Side-chain replacements in an antibody Fv against a Micromonospora SH3 protein

Our target was an SH3 domain-containing protein from Micromonospora: MLSLTAAPAHASWHAANVGGSGVNVRDCYHPTNPPWPGTSCRLQATLAPGTAVHVVCQYVGELVNGDTIWDYIVYPGGEGYAADYYLDTHTTWYRMPWVDECDY

The starting antibody Fv, with VH and VL each numbered sequentially, was: VH: EVQLEESGPELVRPGTSVKISCKASGYTDFRNKDGWVKQRPGHGFEWIGDIDLLFGYTTNNEKFRGKAILTADTSSSTAYMQLSSLTSEDSAVYFCARRDRIRYDIAYWGQGTSVTVSS VL: DIVLTQAAFSNPVTLGASASISCRSSKSVDEFGGSFSTYWYLQKPGQSPQLLIYQTNKRASGAPDRFSGSGSGTDFTLRISRVEAEDVGVYYCAQYDDWKYTFGGGTKLEIK

Folding the sequences together gives this model.
Amino acid sequence: MLSLTAAPAHASWHAANVGGSGVNVRDCYHPTNPPWPGTSCRLQATLAPGTAVHVVCQYVGELVNGDTIWDYIVYPGGEGYAADYYLDTHTTWYRMPWVDECDY
Amino acid sequence: EVQLEESGPELVRPGTSVKISCKASGYTDFRNKDGWVKQRPGHGFEWIGDIDLLFGYTTNNEKFRGKAILTADTSSSTAYMQLSSLTSEDSAVYFCARRDRIRYDIAYWGQGTSVTVSS
Amino acid sequence: DIVLTQAAFSNPVTLGASASISCRSSKSVDEFGGSFSTYWYLQKPGQSPQLLIYQTNKRASGAPDRFSGSGSGTDFTLRISRVEAEDVGVYYCAQYDDWKYTFGGGTKLEIK
Repeated sequence: MLSLTAAPAHASWHAANVGGSGVNVRDCYHPTNPPWPGTSCRLQATLAPGTAVHVVCQYVGELVNGDTIWDYIVYPGGEGYAADYYLDTHTTWYRMPWVDECDY
Repeated sequence: EVQLEESGPELVRPGTSVKISCKASGYTDFRNKDGWVKQRPGHGFEWIGDIDLLFGYTTNNEKFRGKAILTADTSSSTAYMQLSSLTSEDSAVYFCARRDRIRYDIAYWGQGTSVTVSS
Repeated sequence: DIVLTQAAFSNPVTLGASASISCRSSKSVDEFGGSFSTYWYLQKPGQSPQLLIYQTNKRASGAPDRFSGSGSGTDFTLRISRVEAEDVGVYYCAQYDDWKYTFGGGTKLEIK
């Protein structure tokens, strides 16, 4: 079902695309420290549909449209947390087993 | 154990360029942001920027726009910084620094590269 | 932009006594009301810096348990209990905001 990118043998990240609604990218070090990902985190950027990103770790945070998973994404213009619901990761209840949990 | 090994000292003339390197030992993972911190007597530390050895993306201090260009060779786990149009203000020790992407702390530092700009 | 202010010298301390090093930030909260985290580094003579404290009060791996950090708002403190001779060096605070990593000017610890 899912599309797994052919990553290096030691990679613990996943290539994804931003879904049709776009996605907000957030700095969850603000306003909290350490962060709990959610819509109260500082807005860093808004990515257009189809933008390619790398999901480098995931964390459980605020419920967004039935999905508590938040992705820490990396892309050419920046990085930050995004609600997984808006990415094409095809997971809604739990993190991808090959991607690390974001820990502090 | 992560270790950062920088290239050796540089003695250079004003108006020229220099390129220094930082080789990271061990495995590169998603947490790594490798970069450079400038130290001059009386001026403390100034963060220059960092580069993601895994994906090649940079974050740069605007103060060093046009002065410092960061690049990387991911196959050799090596970060580079080129300093251009050198003046005496560029004489400093440049530390390679590995920052954690999530925690923002710098737990790993190179031994420092001394750059001396003199006529 | 954040400016971090440290006194250039600590008061000299005797071996085994406690020392405190202060850092004052020009900003107390970010635009969302959150506090800035503070990081502490020690640079011993002739050496590279080493991380002591991250996220204001968490001890870095390898840092002795006699180092502790505290603070909020604009005022942050590194405390060293039972100062030892190898603690001589310059202590720097740092903060991060909006992709900019800022260091204080450093405080030299002196033992009398």

Every structure here was modelled, and every statement about binding is a prediction from those models, not a measurement.

We begin with VL Asp30Gln, which was predicted to reduce binding relative to the starting design, our first reference. In CDR-L1, the aspartate had made no lasting contact, whereas glutamine lay against target Tyr29 and His30. That added contact did not explain the loss, and the aspartate stayed.

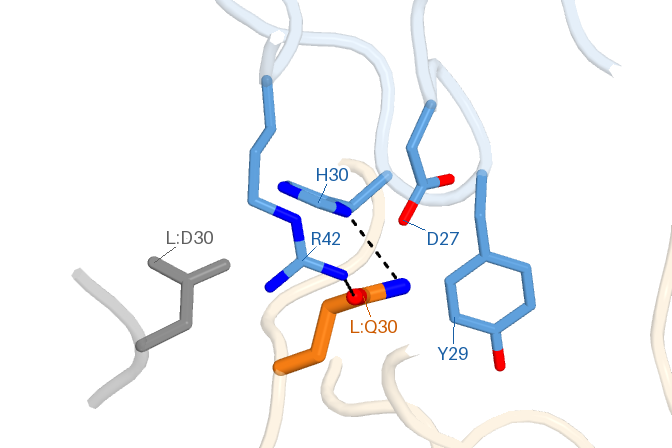
VL Asp30Gln is shown with the old binder overlaid on the new pose, the old side chain gray, the new one orange, and target Asp27, Tyr29, His30 and Arg42 blue. The close-ups each come from a single predicted structure, whose polar contacts are dashed; the discussion ignores those that don't recur across predictions.

For the VH Phe55Met design, the predicted strength of binding shrank. This CDR-H2 phenylalanine had rested on target Trp13, His54, Val56 and Val74, and methionine reached only His54 and Val74. A broad ring probably covered this largely hydrophobic patch better than a thin, flexible chain.

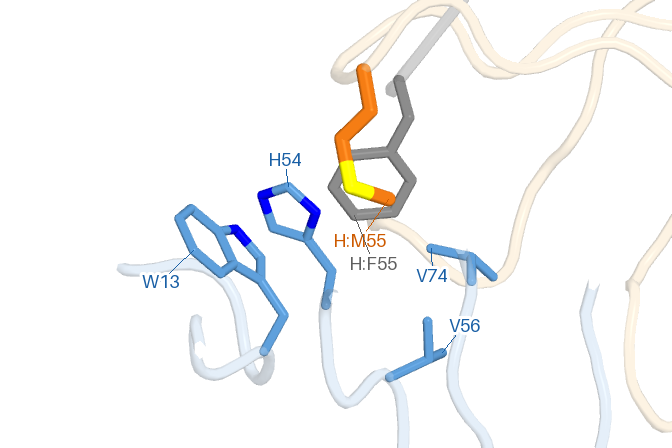
VH Phe55Met is shown with target Trp13, His54, Val56 and Val74.

Introducing VL Tyr96Asp sharply decreased the computed affinity. The tyrosine, in CDR-L3, had no consistent contact with the target, while aspartate formed a hydrogen bond to target His30. So the direct contacts did not account for the drop; perhaps the ring had been supporting the surrounding loops.

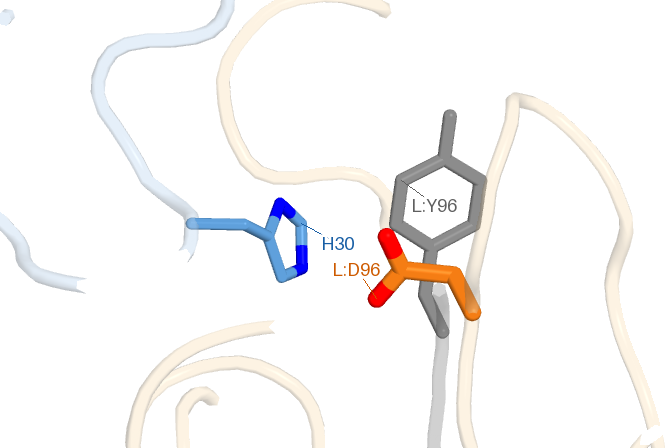
VL Tyr96Asp is shown beside target His30.

With VH Asp52Phe, the predicted affinity rose, and this design became the reference. The CDR-H2 aspartate had only grazed target Val74, but phenylalanine packed against both Val74 and Glu79. It plausibly added nonpolar contact while removing a negative charge near that glutamate.

The pose also shifted. VH Tyr57 gained packing and a hydrogen bond with target His54, VH Arg31 traded a hydrogen bond to the backbone of target Asp103 for contact with Val56, and VH Arg101 stopped packing against target Tyr72 and Glu79. Some of the benefit may therefore have arisen away from the replacement itself.

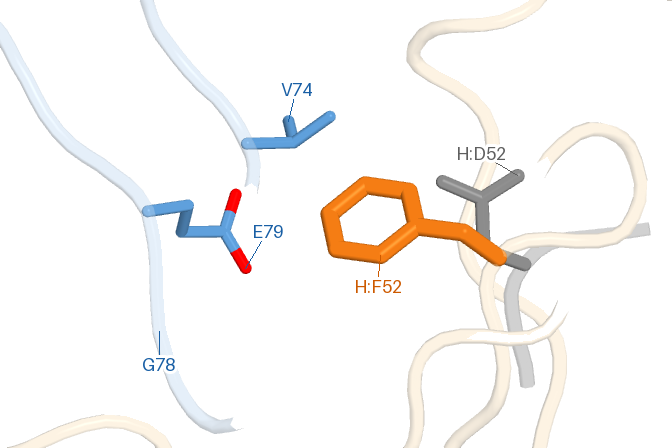
VH Asp52Phe is shown with target Val74, Gly78 and Glu79.

At the same position, VH Phe52Glu hindered modelled binding. Glutamate lost the ring's hold on target Val74 and Glu79, and the pose moved again. Among other changes, VH Arg101 gained a salt bridge to target Glu79, while VH Tyr57 lost its hydrogen bond to target His54. Both acids had now fared worse than phenylalanine, suggesting that negative charge suited this site poorly.

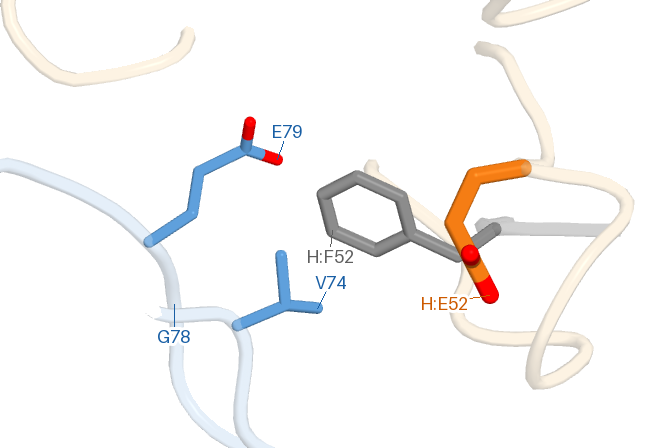
VH Phe52Glu is shown with target Val74, Gly78 and Glu79.

Next came VH Phe55Tyr, and the prediction was greatly reduced binding. No reliable pose emerged, so there were no new contacts to examine. The added hydroxyl may have been hard to accommodate where phenylalanine met target Trp13, His54, Val56 and Val74, but that remained a guess.

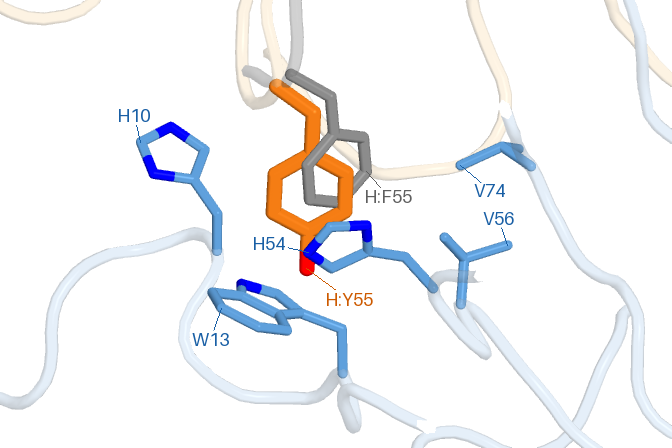
VH Phe55Tyr is overlaid on the reference pose, with target His10, Trp13, His54, Val56 and Val74.

For VL Tyr96Ile, the computed strength of binding shrank markedly. In the current reference the tyrosine leaned on target Tyr29, which isoleucine only brushed. VL Phe36 picked up contact with Tyr29, but VH Tyr104 lost its hydrogen bond to target Tyr72, and VL Trp99 its packing with target Gln44 and Gly78. A branched hydrophobic side chain apparently could not stand in for the tyrosine.

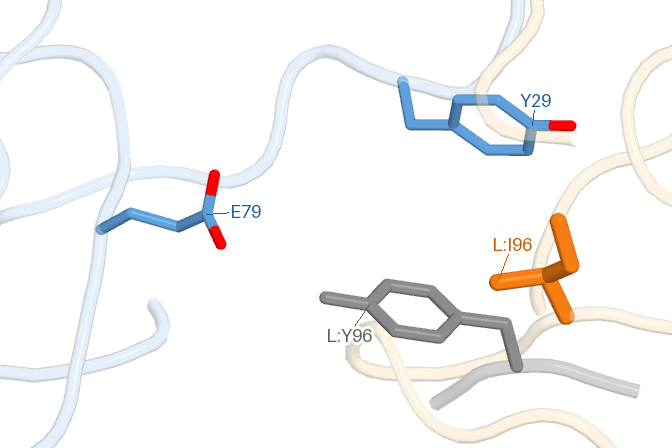
VL Tyr96Ile is shown with target Tyr29 and Glu79.

Introducing VL Gln55Tyr left the predicted affinity about unchanged. The CDR-L2 glutamine had sat against target Pro31, and tyrosine instead made glancing contact with Tyr29. The proline contact seemed to matter little, and the reference kept its glutamine.

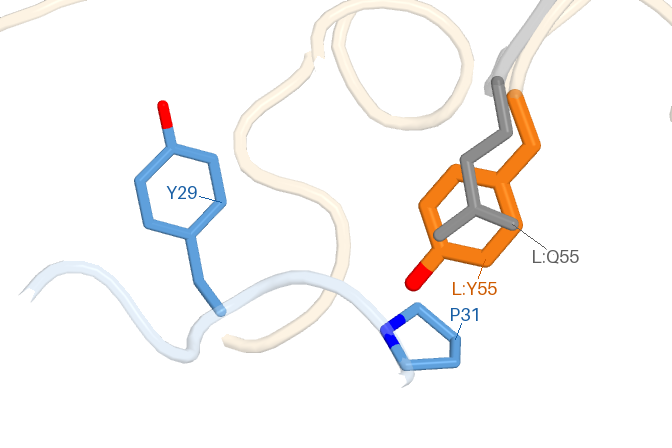
VL Gln55Tyr is shown with target Tyr29 and Pro31.

The binder was then modified through VL Tyr96Ser, and its expected affinity fell steeply. Serine hardly touched target Tyr29, where the tyrosine had rested. Elsewhere, VH Arg99 lost its salt bridge to target Glu79, VH Tyr104 its hydrogen bond to target Tyr72, and VL Phe36 its contact with target Pro31. A hydroxyl without the ring seemed unable to hold this region together.

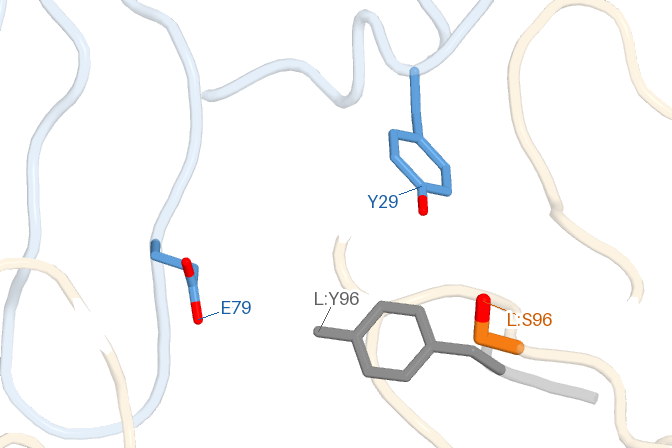
VL Tyr96Ser is shown with target Tyr29 and Glu79.

For this binder, VL Ser37Thr was predicted to help binding. Serine, in CDR-L1, had scarcely reached target Tyr29; threonine packed against it, and neighbouring VL Phe36 gained contact with the same ring. The extra methyl group probably made a snugger fit while preserving the hydroxyl. This design, still carrying VH Phe52, became the reference.

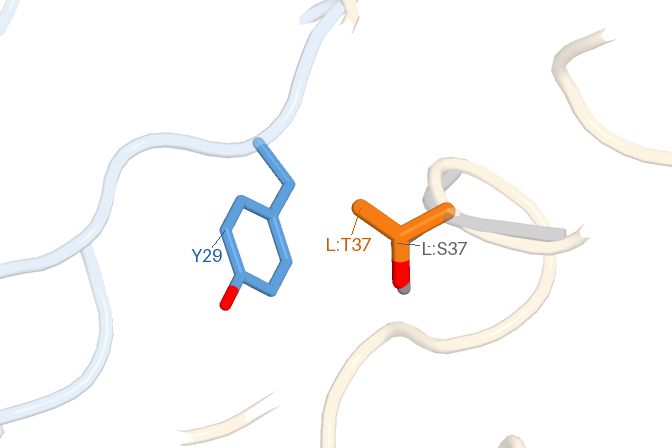
VL Ser37Thr is shown beside target Tyr29.

We turn to VL Trp99His, where the prediction was reduced binding. The CDR-L3 tryptophan had covered target Gln44, Gly78 and Glu79 and hydrogen-bonded to the Glu79 backbone. Histidine still met Gln44 and Glu79 but lost Gly78 and the hydrogen bond, presumably because its ring was smaller. Other losses included the salt bridges from VL Asp98 to target Arg42 and from VH Arg31 to target Asp100.

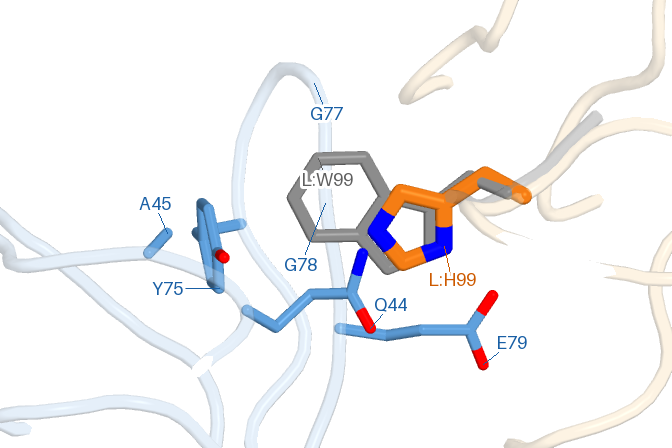
VL Trp99His is shown with target Gln44, Gly78 and Glu79.

For the VH Phe30Tyr design, the predicted strength of binding stayed much the same. The CDR-H1 ring moved from target Ser12 and Trp13 to Val56, Cys57 and Asp100. VL Asp97 gained a hydrogen bond to target Tyr29, while VH Arg31 lost its salt bridge to target Asp103. Gains and losses may have cancelled, and the replacement was not kept.

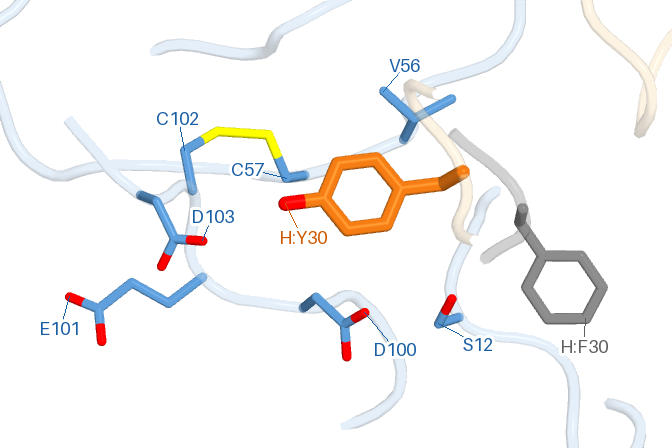
VH Phe30Tyr is shown with target Ser12, Val56, Cys57, Asp100 and Asp103.

Introducing VL Tyr96Ala greatly decreased the modelled affinity. Alanine gave up the contact with target Tyr29 and found no lasting substitute. VH Tyr104 also came away from that ring, and the salt bridges from VH Arg99 to target Glu79 and from VH Arg101 to target Asp103 disappeared. This suggested that VL Tyr96 helped position CDR-H3.

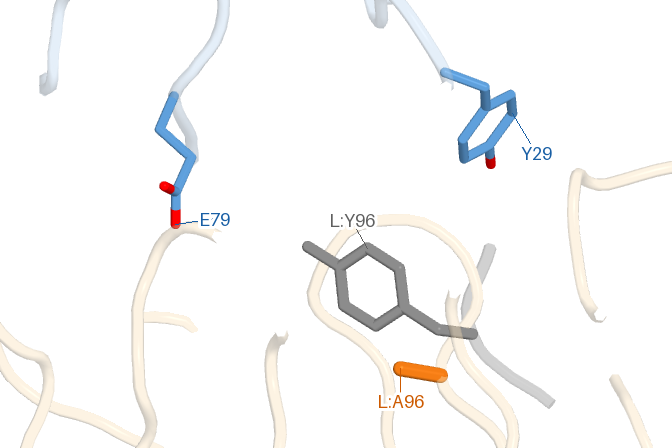
VL Tyr96Ala is shown with target Tyr29 and Glu79.

With VL Trp99Val, the computed affinity fell. Valine only skimmed target Gln44 and Gly77, losing the tryptophan's broad coverage and its hydrogen bond to the target Glu79 backbone. VL Asp98 again lost its salt bridge to target Arg42. Like histidine, valine was probably too small to span this surface.

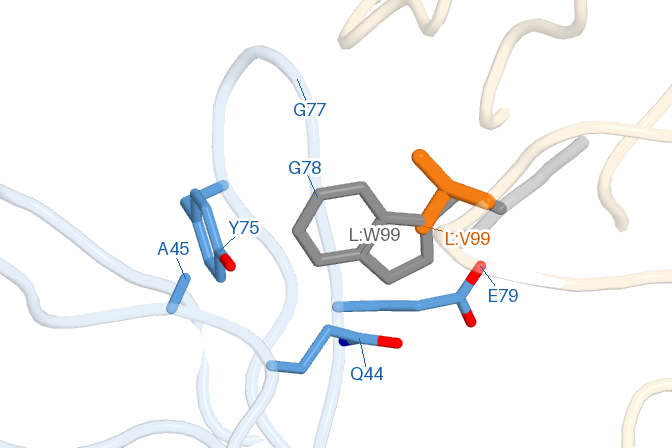
VL Trp99Val is shown with target Gln44, Gly77, Gly78 and Glu79.

In CDR-H1, VH Lys33Tyr severely hindered predicted binding. Lysine had formed a salt bridge with target Glu79, whereas tyrosine lay against Val74 and Glu79. Some contacts appeared elsewhere, but VH Phe52 parted from target Glu79, VH Phe30 from target Trp13, and VH Arg31 from target Asp103. The new ring apparently could not make up for the lost charge, and it may have crowded VH Phe52.

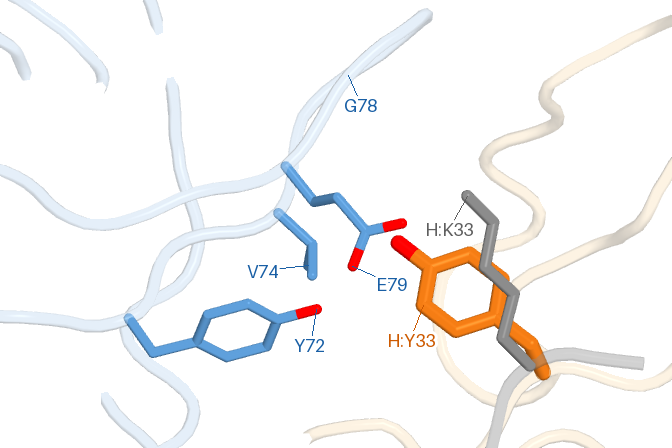
VH Lys33Tyr is shown with target Tyr72, Val74, Gly78 and Glu79.

Next came VH Phe52Tyr, predicted to do essentially nothing to binding. Tyrosine preserved the packing against target Val74 and Glu79 and added a hydrogen bond to Glu79. The ring seemed to be what mattered, since the new bond brought no clear gain, and the reference kept phenylalanine.

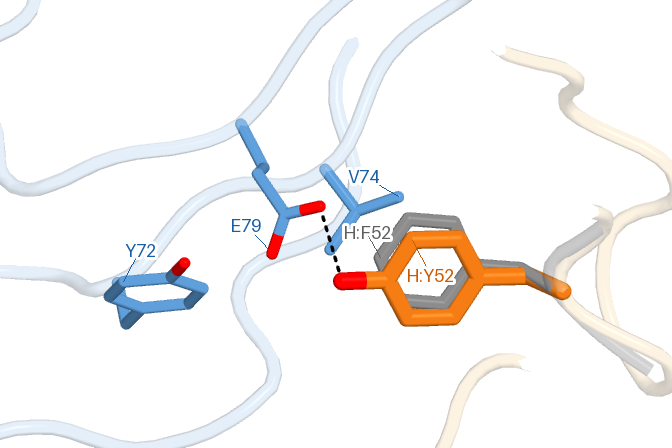
VH Phe52Tyr is shown with target Tyr72, Val74 and Glu79.

For VH Arg101Lys, the expected strength of binding held roughly steady. The CDR-H3 arginine had formed a salt bridge with target Asp103, which lysine only just reached, and the backbone hydrogen bond between VH Thr58 and target Gly77 also went. The contacts did not explain why these losses were tolerated. The arginine stayed.

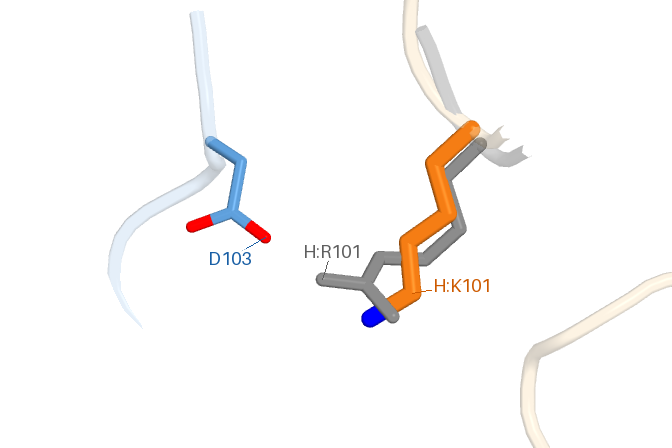
VH Arg101Lys is shown beside target Asp103.

The best design overall carried VH Asp52Phe + VL Ser37Thr. Its interface was modelled with confidence, and it was predicted to bind better than the starting Fv.

Its sequence was: VH: EVQLEESGPELVRPGTSVKISCKASGYTDFRNKDGWVKQRPGHGFEWIGDIFLLFGYTTNNEKFRGKAILTADTSSSTAYMQLSSLTSEDSAVYFCARRDRIRYDIAYWGQGTSVTVSS VL: DIVLTQAAFSNPVTLGASASISCRSSKSVDEFGGSFTTYWYLQKPGQSPQLLIYQTNKRASGAPDRFSGSGSGTDFTLRISRVEAEDVGVYYCAQYDDWKYTFGGGTKLEIK

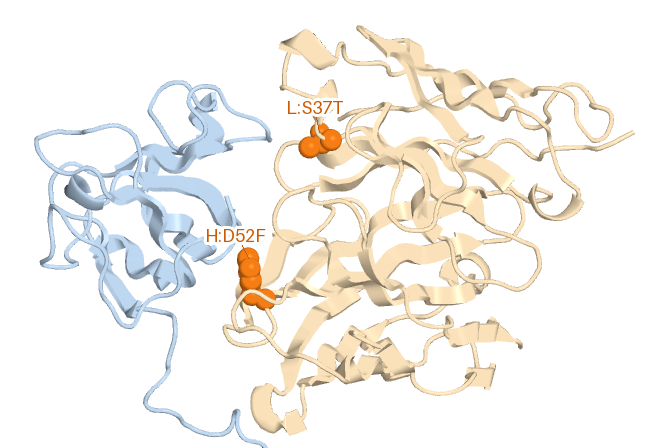
The whole final complex is shown with the target pale blue, the binder pale orange, and the side chains from VH Asp52Phe + VL Ser37Thr as orange spheres.

So what does this target want from a binder? The predictions favored aromatic rings from CDR-H2 around target Val74: phenylalanine or tyrosine at VH position 52, and phenylalanine at VH position 55, reaching across to target Trp13, His54 and Val56. Around target Tyr29 they favored threonine at VL position 37 and, above all, tyrosine at VL position 96. At target Glu79 they favored the positive charge of VH Lys33 and the large ring of VL Trp99, with its hydrogen bond to the backbone.

The predictions argued against acids at VH position 52, methionine or especially tyrosine at VH position 55, tyrosine at VH position 33, glutamine at VL position 30, and smaller side chains at VL positions 96 and 99. VH positions 30 and 101 and VL position 55 each tolerated the one replacement tried. A new contact alone was a poor guide to predicted binding, so a replacement was best judged together with what happened to the rest of the interface.